# Designing a minibinder against a MarR-family regulator from Micropruina

The target is a DNA-binding transcriptional regulator of the MarR family, from Micropruina; the chain shown may be one domain of it. The binder is a 71-residue minibinder built from three helices. Structures and binding outcomes alike are computed here, not measured, so whether any of these designs really binds is unknown.

Target sequence: MSIDENFHSPVRFAIMASLVSVDKAEFAFVRDAIEVSDSVLSKQATALEAVGYLQIIKGHVGRRPRTWFALTPQGRAAFAAHLEALRSLAEAAAHYAAGPS

Starting binder: SKDAKEQAKELLKNADLEDLKEKIKKFEKIYDKMIKFGGDDYDIELLRIAIKVLKKIYRKLQKIAEEIEKQ

This is the structural model for those sequences.
Amino acid sequence: MSIDENFHSPVRFAIMASLVSVDKAEFAFVRDAIEVSDSVLSKQATALEAVGYLQIIKGHVGRRPRTWFALTPQGRAAFAAHLEALRSLAEAAAHYAAGPS
Amino acid sequence: SKDAKEQAKELLKNADLEDLKEKIKKFEKIYDKMIKFGGDDYDIELLRIAIKVLKKIYRKLQKIAEEIEKQ
Repeated sequence: MSIDENFHSPVRFAIMASLVSVDKAEFAFVRDAIEVSDSVLSKQATALEAVGYLQIIKGHVGRRPRTWFALTPQGRAAFAAHLEALRSLAEAAAHYAAGPS
Repeated sequence: SKDAKEQAKELLKNADLEDLKEKIKKFEKIYDKMIKFGGDDYDIELLRIAIKVLKKIYRKLQKIAEEIEKQ
């Protein structure tokens, strides 16, 4: 159903998946979870922020600068819609296999 | 160590472990159907990636929760 280009990128898909069940997570947490470099994560997160799916939050913990990522409501809705599209495709595949025969 | 402990507690407060567990099960059900009944290879790969990522996060959060309970 959805042809959202952001779900055709494995890295962007992984970023969004890593955030669906958290309010926010640190850059290093997401990087380690999806197993990419700092530069790849930074570039792809910026792309997701540009389309309104991700919020990049800059701050500090003590004297150390920190970056967090959070899915926006729009990003959460888009991910949920894509997951539902995948579910429907799987059901169609199962139905076709069981078939009229 | 003190900053790491505070960040671990904050991460756990920001996480919904029940929702994460439910999403892992949902992704696995979709994945299993696509493997069994011949779904699109690209969709299967995305599902594999998502399941791997979600399980890694779940294990990290469980470990944090266990460490907090031990103090």

## The site on the target

The site is mostly greasy. Phe13, Phe29, Leu83 and Leu86 of the target offer large nonpolar surfaces, and Ala90, Ala93, Ala94 and Ala97 form a shallower strip. Around this lie polar features: a loop running through Ser21, Asp23 and Lys24, and the acids Asp32, Glu35 and Glu91.

The binder's helix 1 and the turn after it meet the loop. Helix 2 runs along Leu83, Leu86 and the alanines, while helix 3 covers Phe13, Ser18 and Phe29. Each mutant below is compared with the template, the best design so far.

## The first turn and the two long helices

The first mutant is A15M + K26Y + L54F. In the template, the binder's Ala15 sits in the turn, just reaching Ser21 and Val22 of the target. Lys26 lies against Leu83, and Leu54 is close to Ala17 and Val20. Probably, these mutations leave the binder binding the target much less tightly. All three larger side chains gain contact, Tyr26 adding Arg87, but backbone hydrogen bonds from Asn14, Asp16 and Leu20 to the loop disappear. The added bulk may disturb the turn, though the mutations cannot be separated. The template stays.

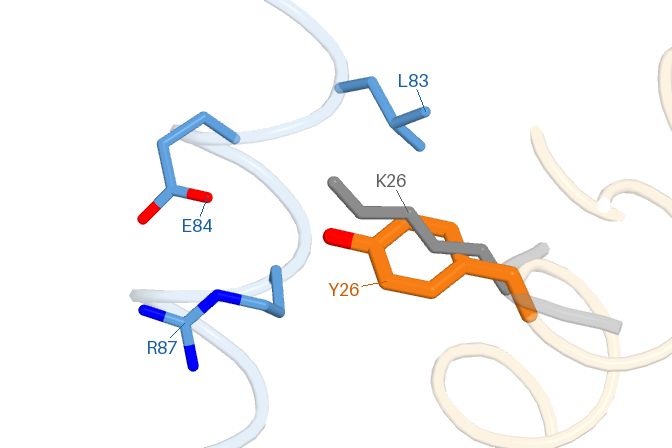
K26Y beside the target's Leu83, Glu84 and Arg87, with the old side chain in gray, the new one in orange and the target in blue. Throughout, dashed lines are the polar contacts of just the one model drawn; only those that persist from model to model count as bonds in the text.

Y42W + V53W + K56Y changes helix 3. Tyr42 touches His8 and hydrogen-bonds to its backbone, and Val53 fits against Ser18 and Ile34. Lys56 pairs with Glu35, hydrogen-bonds to the backbone of Asp32 and covers Ala33. The mutant behaves as a badly compromised binder in the predictions, and the template is kept. The model offers no reliable placement, so there are no new contacts to read. Tyr56 cannot supply the positive charge that Lys56 offered Glu35, which may be part of the cost.

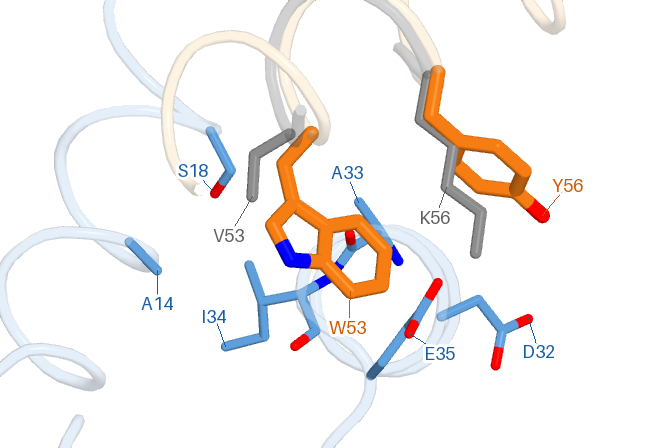
V53W and K56Y laid onto the earlier pose, near the target's Ala14, Ser18, Asp32, Ala33, Ile34 and Glu35.

D16E + F37Y pairs a turn residue with one near the end of helix 2. Asp16 bonds backbone to backbone with Ser21, and Phe37 covers Ala93, Ala94 and Ala97. Judged against the template, the mutant is predicted to confer greatly diminished binding, so neither mutation is kept. Tyr37 holds all three alanines. Glu16 loses the Ser21 bond and places its negative charge near Asp23, a possible but unproven cause.

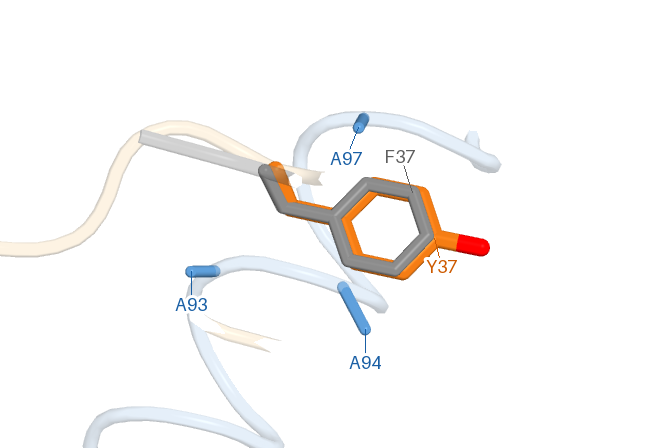
F37Y against the target's Ala93, Ala94 and Ala97.

## The end of helix 2 and the start of helix 3

M34F + F37Y + G39L brings F37Y back in new company. Met34 lies on Leu86, Leu89 and Ala90, Phe37 covers the alanines as before, and Gly39, in the loop after helix 2, has no steady contact. The binder carrying these mutations is predicted to outperform the template, and all three are carried forward. Phe34 and Tyr37 keep their predecessors' contacts, while Leu39 newly reaches Ala93. More nonpolar surface over a greasy strip is a plausible reason, though the gain belongs to the trio.

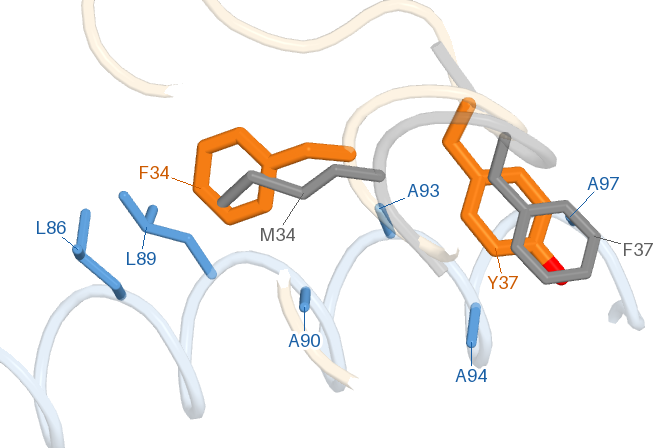
M34F and F37Y over the target's Leu86, Leu89, Ala90, Ala93, Ala94 and Ala97.

D3E + L46P + L47D works on that new template. Asp3 has no steady contact; Leu46 nestles against Pro10 and Phe13, and Leu47 against Leu86. Predicted affinity: a large loss, and the template is unchanged. Glu3 gains a salt bridge with Arg66 and Asp47 a hydrogen bond to His82, but Pro46 gives up Phe13. Proline tends to break helices, and position 46 is inside one, so L46P is a reasonable suspect.

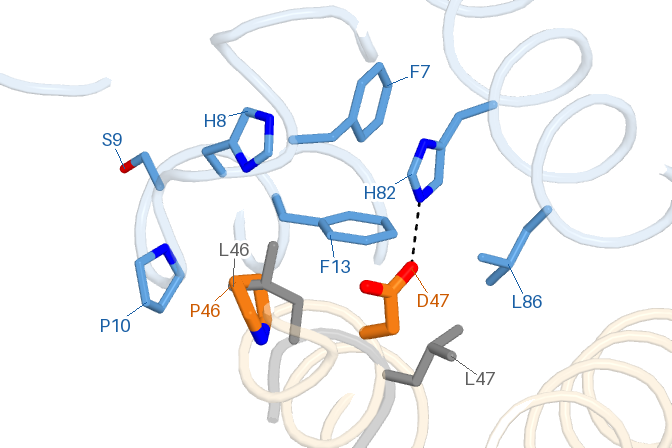
L46P and L47D near the target's Phe7, His8, Ser9, Pro10, Phe13, His82 and Leu86.

## The middle of helix 3

A50G + I57V trims two side chains. Ala50 touches Phe13, and Ile57 fills the space by Ser18, Phe29 and Ala33. Set against the template, the mutant's modelled binding is found to be superior, and both mutations are carried forward. Gly50 makes only slight contact, and Val57 keeps Ser18 and Phe29 but not Ala33. Elsewhere, Asp3 and Gln7 reach Val61, and Glu10 regains a salt bridge with Lys24. Smaller side chains may let the helices settle better, but the two mutations are not isolated.

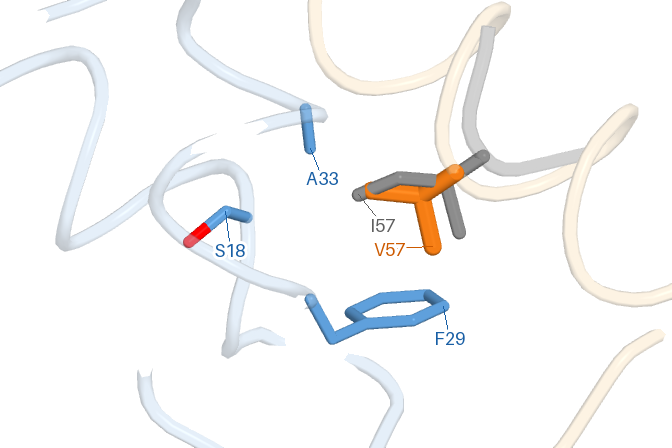
I57V beside the target's Ser18, Phe29 and Ala33.

## Polar contacts at the loop and Glu91

D16Y + L20T returns to the loop. Asp16 has its backbone bond with Ser21; Leu20 touches Ser21 and bonds to it through its own backbone. Probably, the mutant binds the target just as tightly as the template, which is retained. Tyr16 rests on Val22 and Asp23 and hydrogen-bonds to Asp23, while Thr20 keeps its backbone bond. These may offset the lost contacts with Val61 and Lys24.

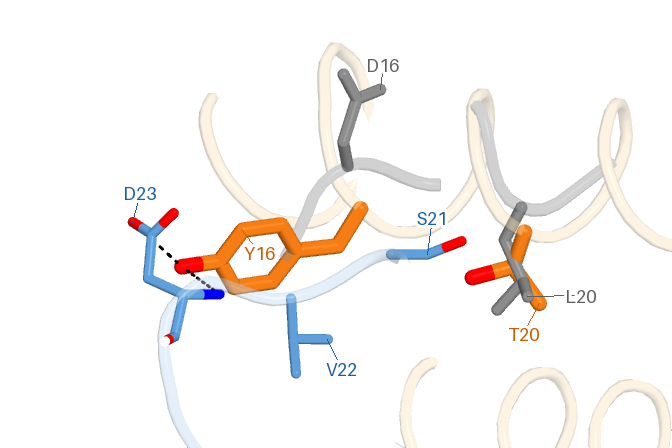
D16Y and L20T at the target's Ser21, Val22 and Asp23.

D16Y + D19A + K33Q keeps the tyrosine idea but changes its partners. Asp19 hydrogen-bonds to Ser21, and Lys33 lies on Ala90 and forms a salt bridge with Glu91. In the predictions this mutant behaves as a severely compromised binder, and nothing is adopted. Ala19 hardly meets Ser21, and Gln33 keeps Ala90 but, being neutral, cannot pair with Glu91. Since D16Y was tolerated beside L20T, the other two losses are likelier causes.

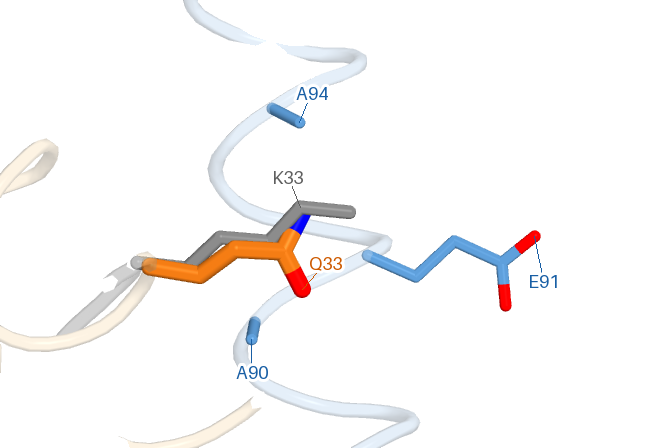
K33Q near the target's Ala90, Glu91 and Ala94.

## Helix 3 against Ser18 and Phe29

D43P + I49T + V57A spans helix 3. Asp43 lies on Leu86, Ile49 comes near Pro10 and Ala14, and Val57 covers Ser18 and Phe29. Judged against the template, this mutant is expected to confer much weaker binding, and the template stands. Pro43 keeps Leu86 and Thr49 changes little, but Ala57 loses Ser18. A shorter side chain there may leave a gap, and proline may strain the helix; the trio does not say which matters.

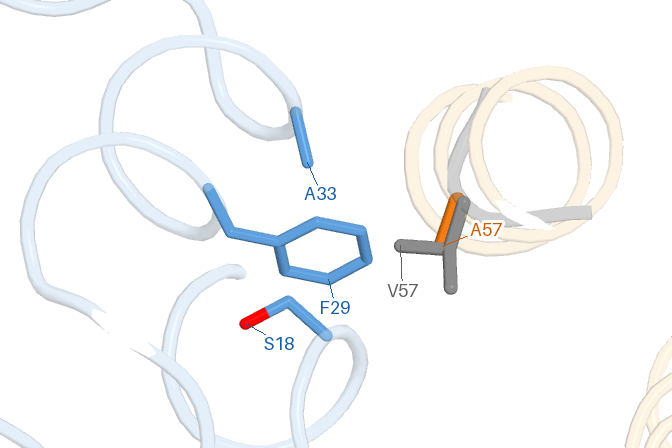
V57A beside the target's Ser18, Phe29 and Ala33.

V53W + K60Y tests tryptophan at 53 again. Val53 now touches Ala14, Ala17, Ser18 and Ile34, and Lys60 lies along Phe29. The binder carrying both mutations is predicted to underperform the template by a wide margin, so they are dropped. Again the model cannot place the complex with confidence. Tryptophan is much larger than valine and may simply not fit among these small neighbors.

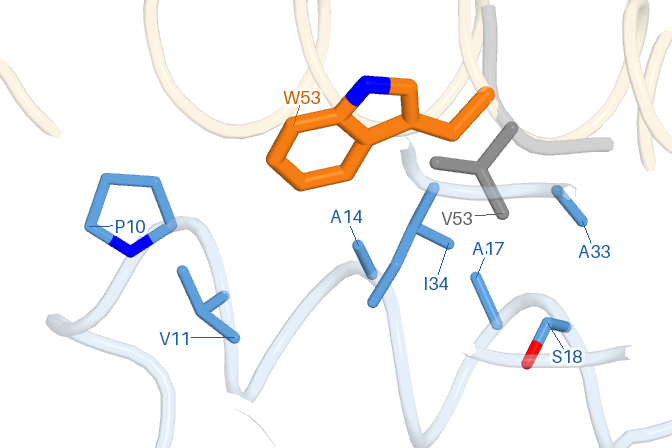
V53W among the target's Pro10, Val11, Ala14, Ala17, Ser18, Ala33 and Ile34.

## Helix 1 and Phe27 of the binder

E10Y + F27S changes a charge and a large aromatic. Glu10 pairs with Lys24, and Phe27 is in contact with Phe13, Phe79 and Leu83. Predicted affinity: parity, with the template retained. Tyr10 hydrogen-bonds to Asp23 and covers Lys24. Ser27 keeps only a faint touch on Leu83, but the binder's Lys26 gains a salt bridge with Glu84. The new polar contacts may compensate for the lost greasy ones.

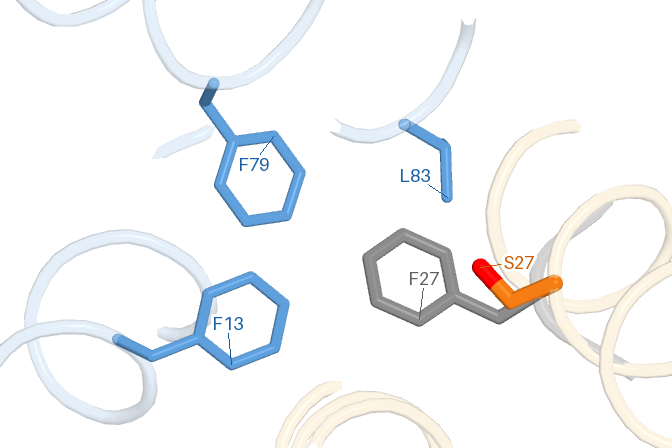
F27S near the target's Phe13, Phe79 and Leu83.

N14Y + A15I + I64L revisits the turn. Asn14 touches Asp23 and shares a backbone-to-backbone bond with it, Ala15 is near Ser21 and Val22, and Ile64 just meets Phe29. Set against the template, the mutant's predicted binding is found to be far inferior, and the template remains. Tyr14 still touches Asp23 without the backbone bond, Ile15 lies on Val22, and Leu64 has no steady contact. Asp16 also loses its bond to Ser21. Bulk in the turn is again a suspect, not a proven cause.

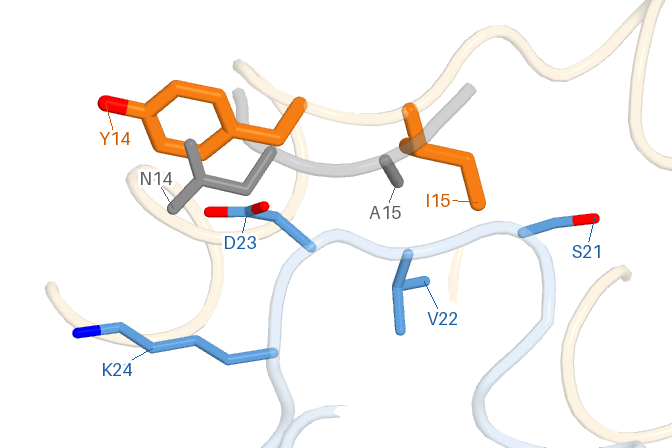
N14Y and A15I at the target's Ser21, Val22, Asp23 and Lys24.

F27M + Y42R + L54I touches both long helices. Phe27 has the three partners just described, Tyr42 touches His8 and hydrogen-bonds to its backbone, and Leu54 meets Ala17. Probably, this mutant binds the target less tightly, and it is set aside. Met27 loses only Phe79, and Ile54 keeps Ala17. Arg42 still touches His8 but gives up the hydrogen bond, which may contribute to the loss.

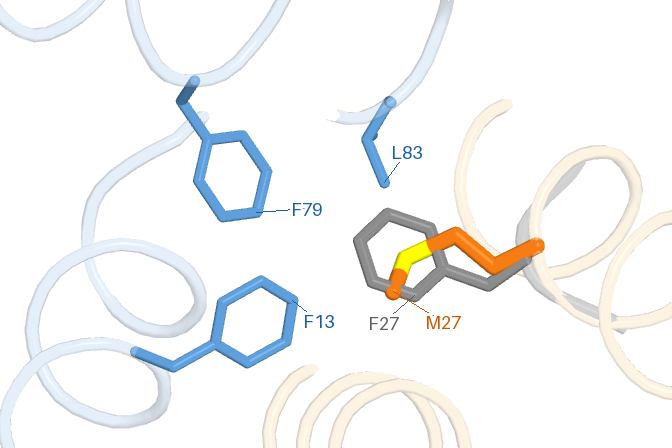
F27M near the target's Phe13, Phe79 and Leu83.

## Around Leu86

L39N + D43N + L47T makes this edge less greasy and less charged. Leu39 touches Ala93, while Asp43 and Leu47 both lie on Leu86. The mutant behaves as a binder equivalent to the template, as far as the predictions tell, and the template is kept. Asn39 comes close to Leu89, Asn43 keeps Leu86, and Thr47 only grazes it. Tyr42 gains contact with Phe7, which may help balance the losses.

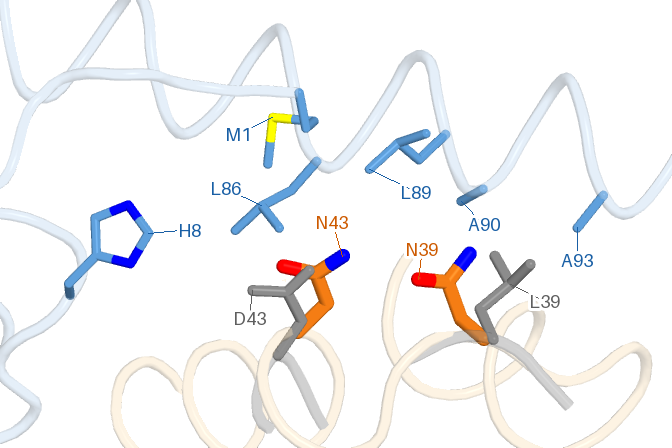
L39N and D43N near the target's Met1, His8, Leu86, Leu89, Ala90 and Ala93.

D16G + I30V + F34D reaches from the turn into helix 2. Asp16 has its backbone bond with Ser21, Ile30 covers Leu83, Leu86 and Arg87, and Phe34 lies on Leu86 and Ala90. Judged against the template, the mutant is predicted to confer far poorer binding, and it is rejected. No dependable pose emerges. A negative charge facing nonpolar Leu86 and Ala90 is a likely liability, though F34D is not tested alone.

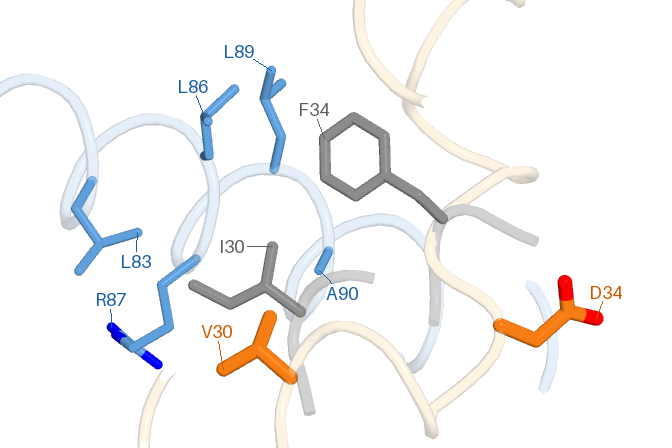
I30V and F34D laid onto the earlier pose, near the target's Leu83, Leu86, Arg87, Leu89 and Ala90.

## Both ends of the loop contact

N14W + V57Y puts aromatics at two familiar positions. Asn14 has its contact and backbone bond with Asp23, and Val57 covers Ser18 and Phe29. The binder carrying the pair is predicted to underperform the template, which stays in place. Trp14 keeps the bond and adds Lys24; Tyr57 adds Ala33 and a hydrogen bond to the backbone of Ser18. The contacts at these positions grow, so they do not explain the loss.

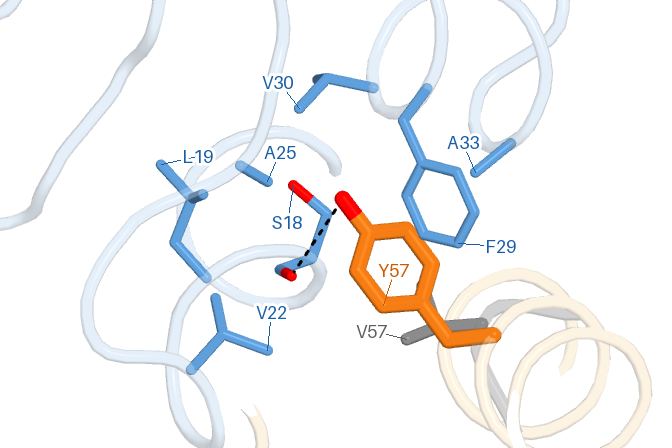
V57Y among the target's Ser18, Leu19, Val22, Ala25, Phe29, Val30 and Ala33.

Q7Y + F34W + L61E alters all three helices. Gln7 touches Val61, Phe34 lies on Leu86 and Ala90, and Leu61 on Phe29. Predicted affinity: a large loss, and no mutation is kept. The model again fails to settle on a pose. Glu61 would put a charge where Leu61 met nonpolar Phe29, one plausible problem among three changes.

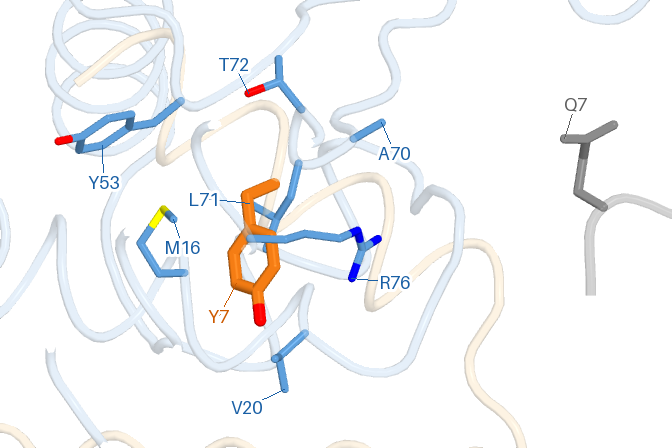
Q7Y laid onto the earlier pose, near the target's Met16, Val20, Tyr53, Ala70, Leu71, Thr72 and Arg76.

N14E + D16E + L20A changes the loop-facing residues together. Asn14 and Asp16 hold their backbone bonds with Asp23 and Ser21, and Leu20 touches Ser21 as well as bonding to it through its backbone. Set against the template, the mutant's modelled binding is found to be indistinguishable, and the template is retained. Glu14 has no steady contact, but Glu16 meets Val22 and hydrogen-bonds to the backbone of Asp23, despite its like charge nearby. Ala20 keeps its backbone bond. The charge clash alone therefore need not be ruinous.

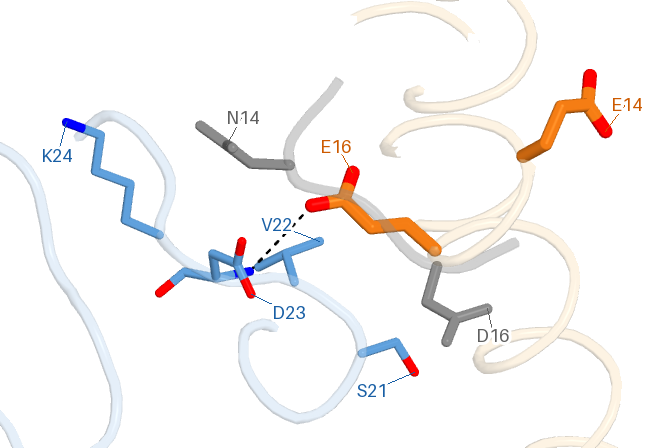
N14E and D16E at the target's Ser21, Val22, Asp23 and Lys24.

The best design overall is the starting binder with M34F + F37Y + G39L + A50G + I57V, predicted to bind better than the start.

Final binder: SKDAKEQAKELLKNADLEDLKEKIKKFEKIYDKFIKYGLDDYDIELLRIGIKVLKKVYRKLQKIAEEIEKQ

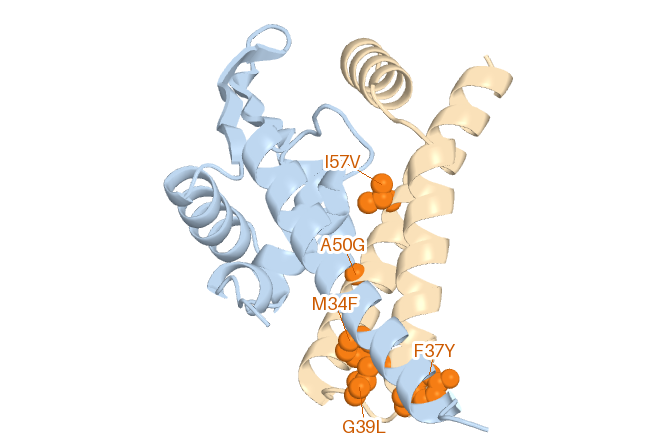
The whole final complex, with the target in pale blue, the binder in pale orange and the side chains that differ from the start as orange spheres.

## What this target wants from a binder

The predictions favor a nonpolar helix 2 over Leu83, Leu86 and the alanine strip. Phenylalanine at 34 and tyrosine at 37 both belong to the best design, whereas aspartate or tryptophan at 34 appears only in mutants that fare much worse. Position 27 is more forgiving than its contacts suggest, since serine there, beside E10Y, costs nothing overall.

On helix 3, compact side chains look best. Valine at 57 is in the best design, while alanine and tyrosine both occur in weaker mutants. Tryptophan at 53 fails in two different combinations and is best avoided. Proline within this helix also looks risky. Tyr42 and Lys56 are worth keeping, as every mutant that changes them is predicted to be worse, though never by that change alone.

The loop around Ser21 and Asp23 accepts several polar solutions: position 16 tolerates tyrosine or glutamate in some combinations, and position 20 tolerates threonine or alanine. A small residue at 15 seems the safer choice. Lysine at 33, facing Glu91, is also favored, with the caution that its replacement was tested only alongside other changes.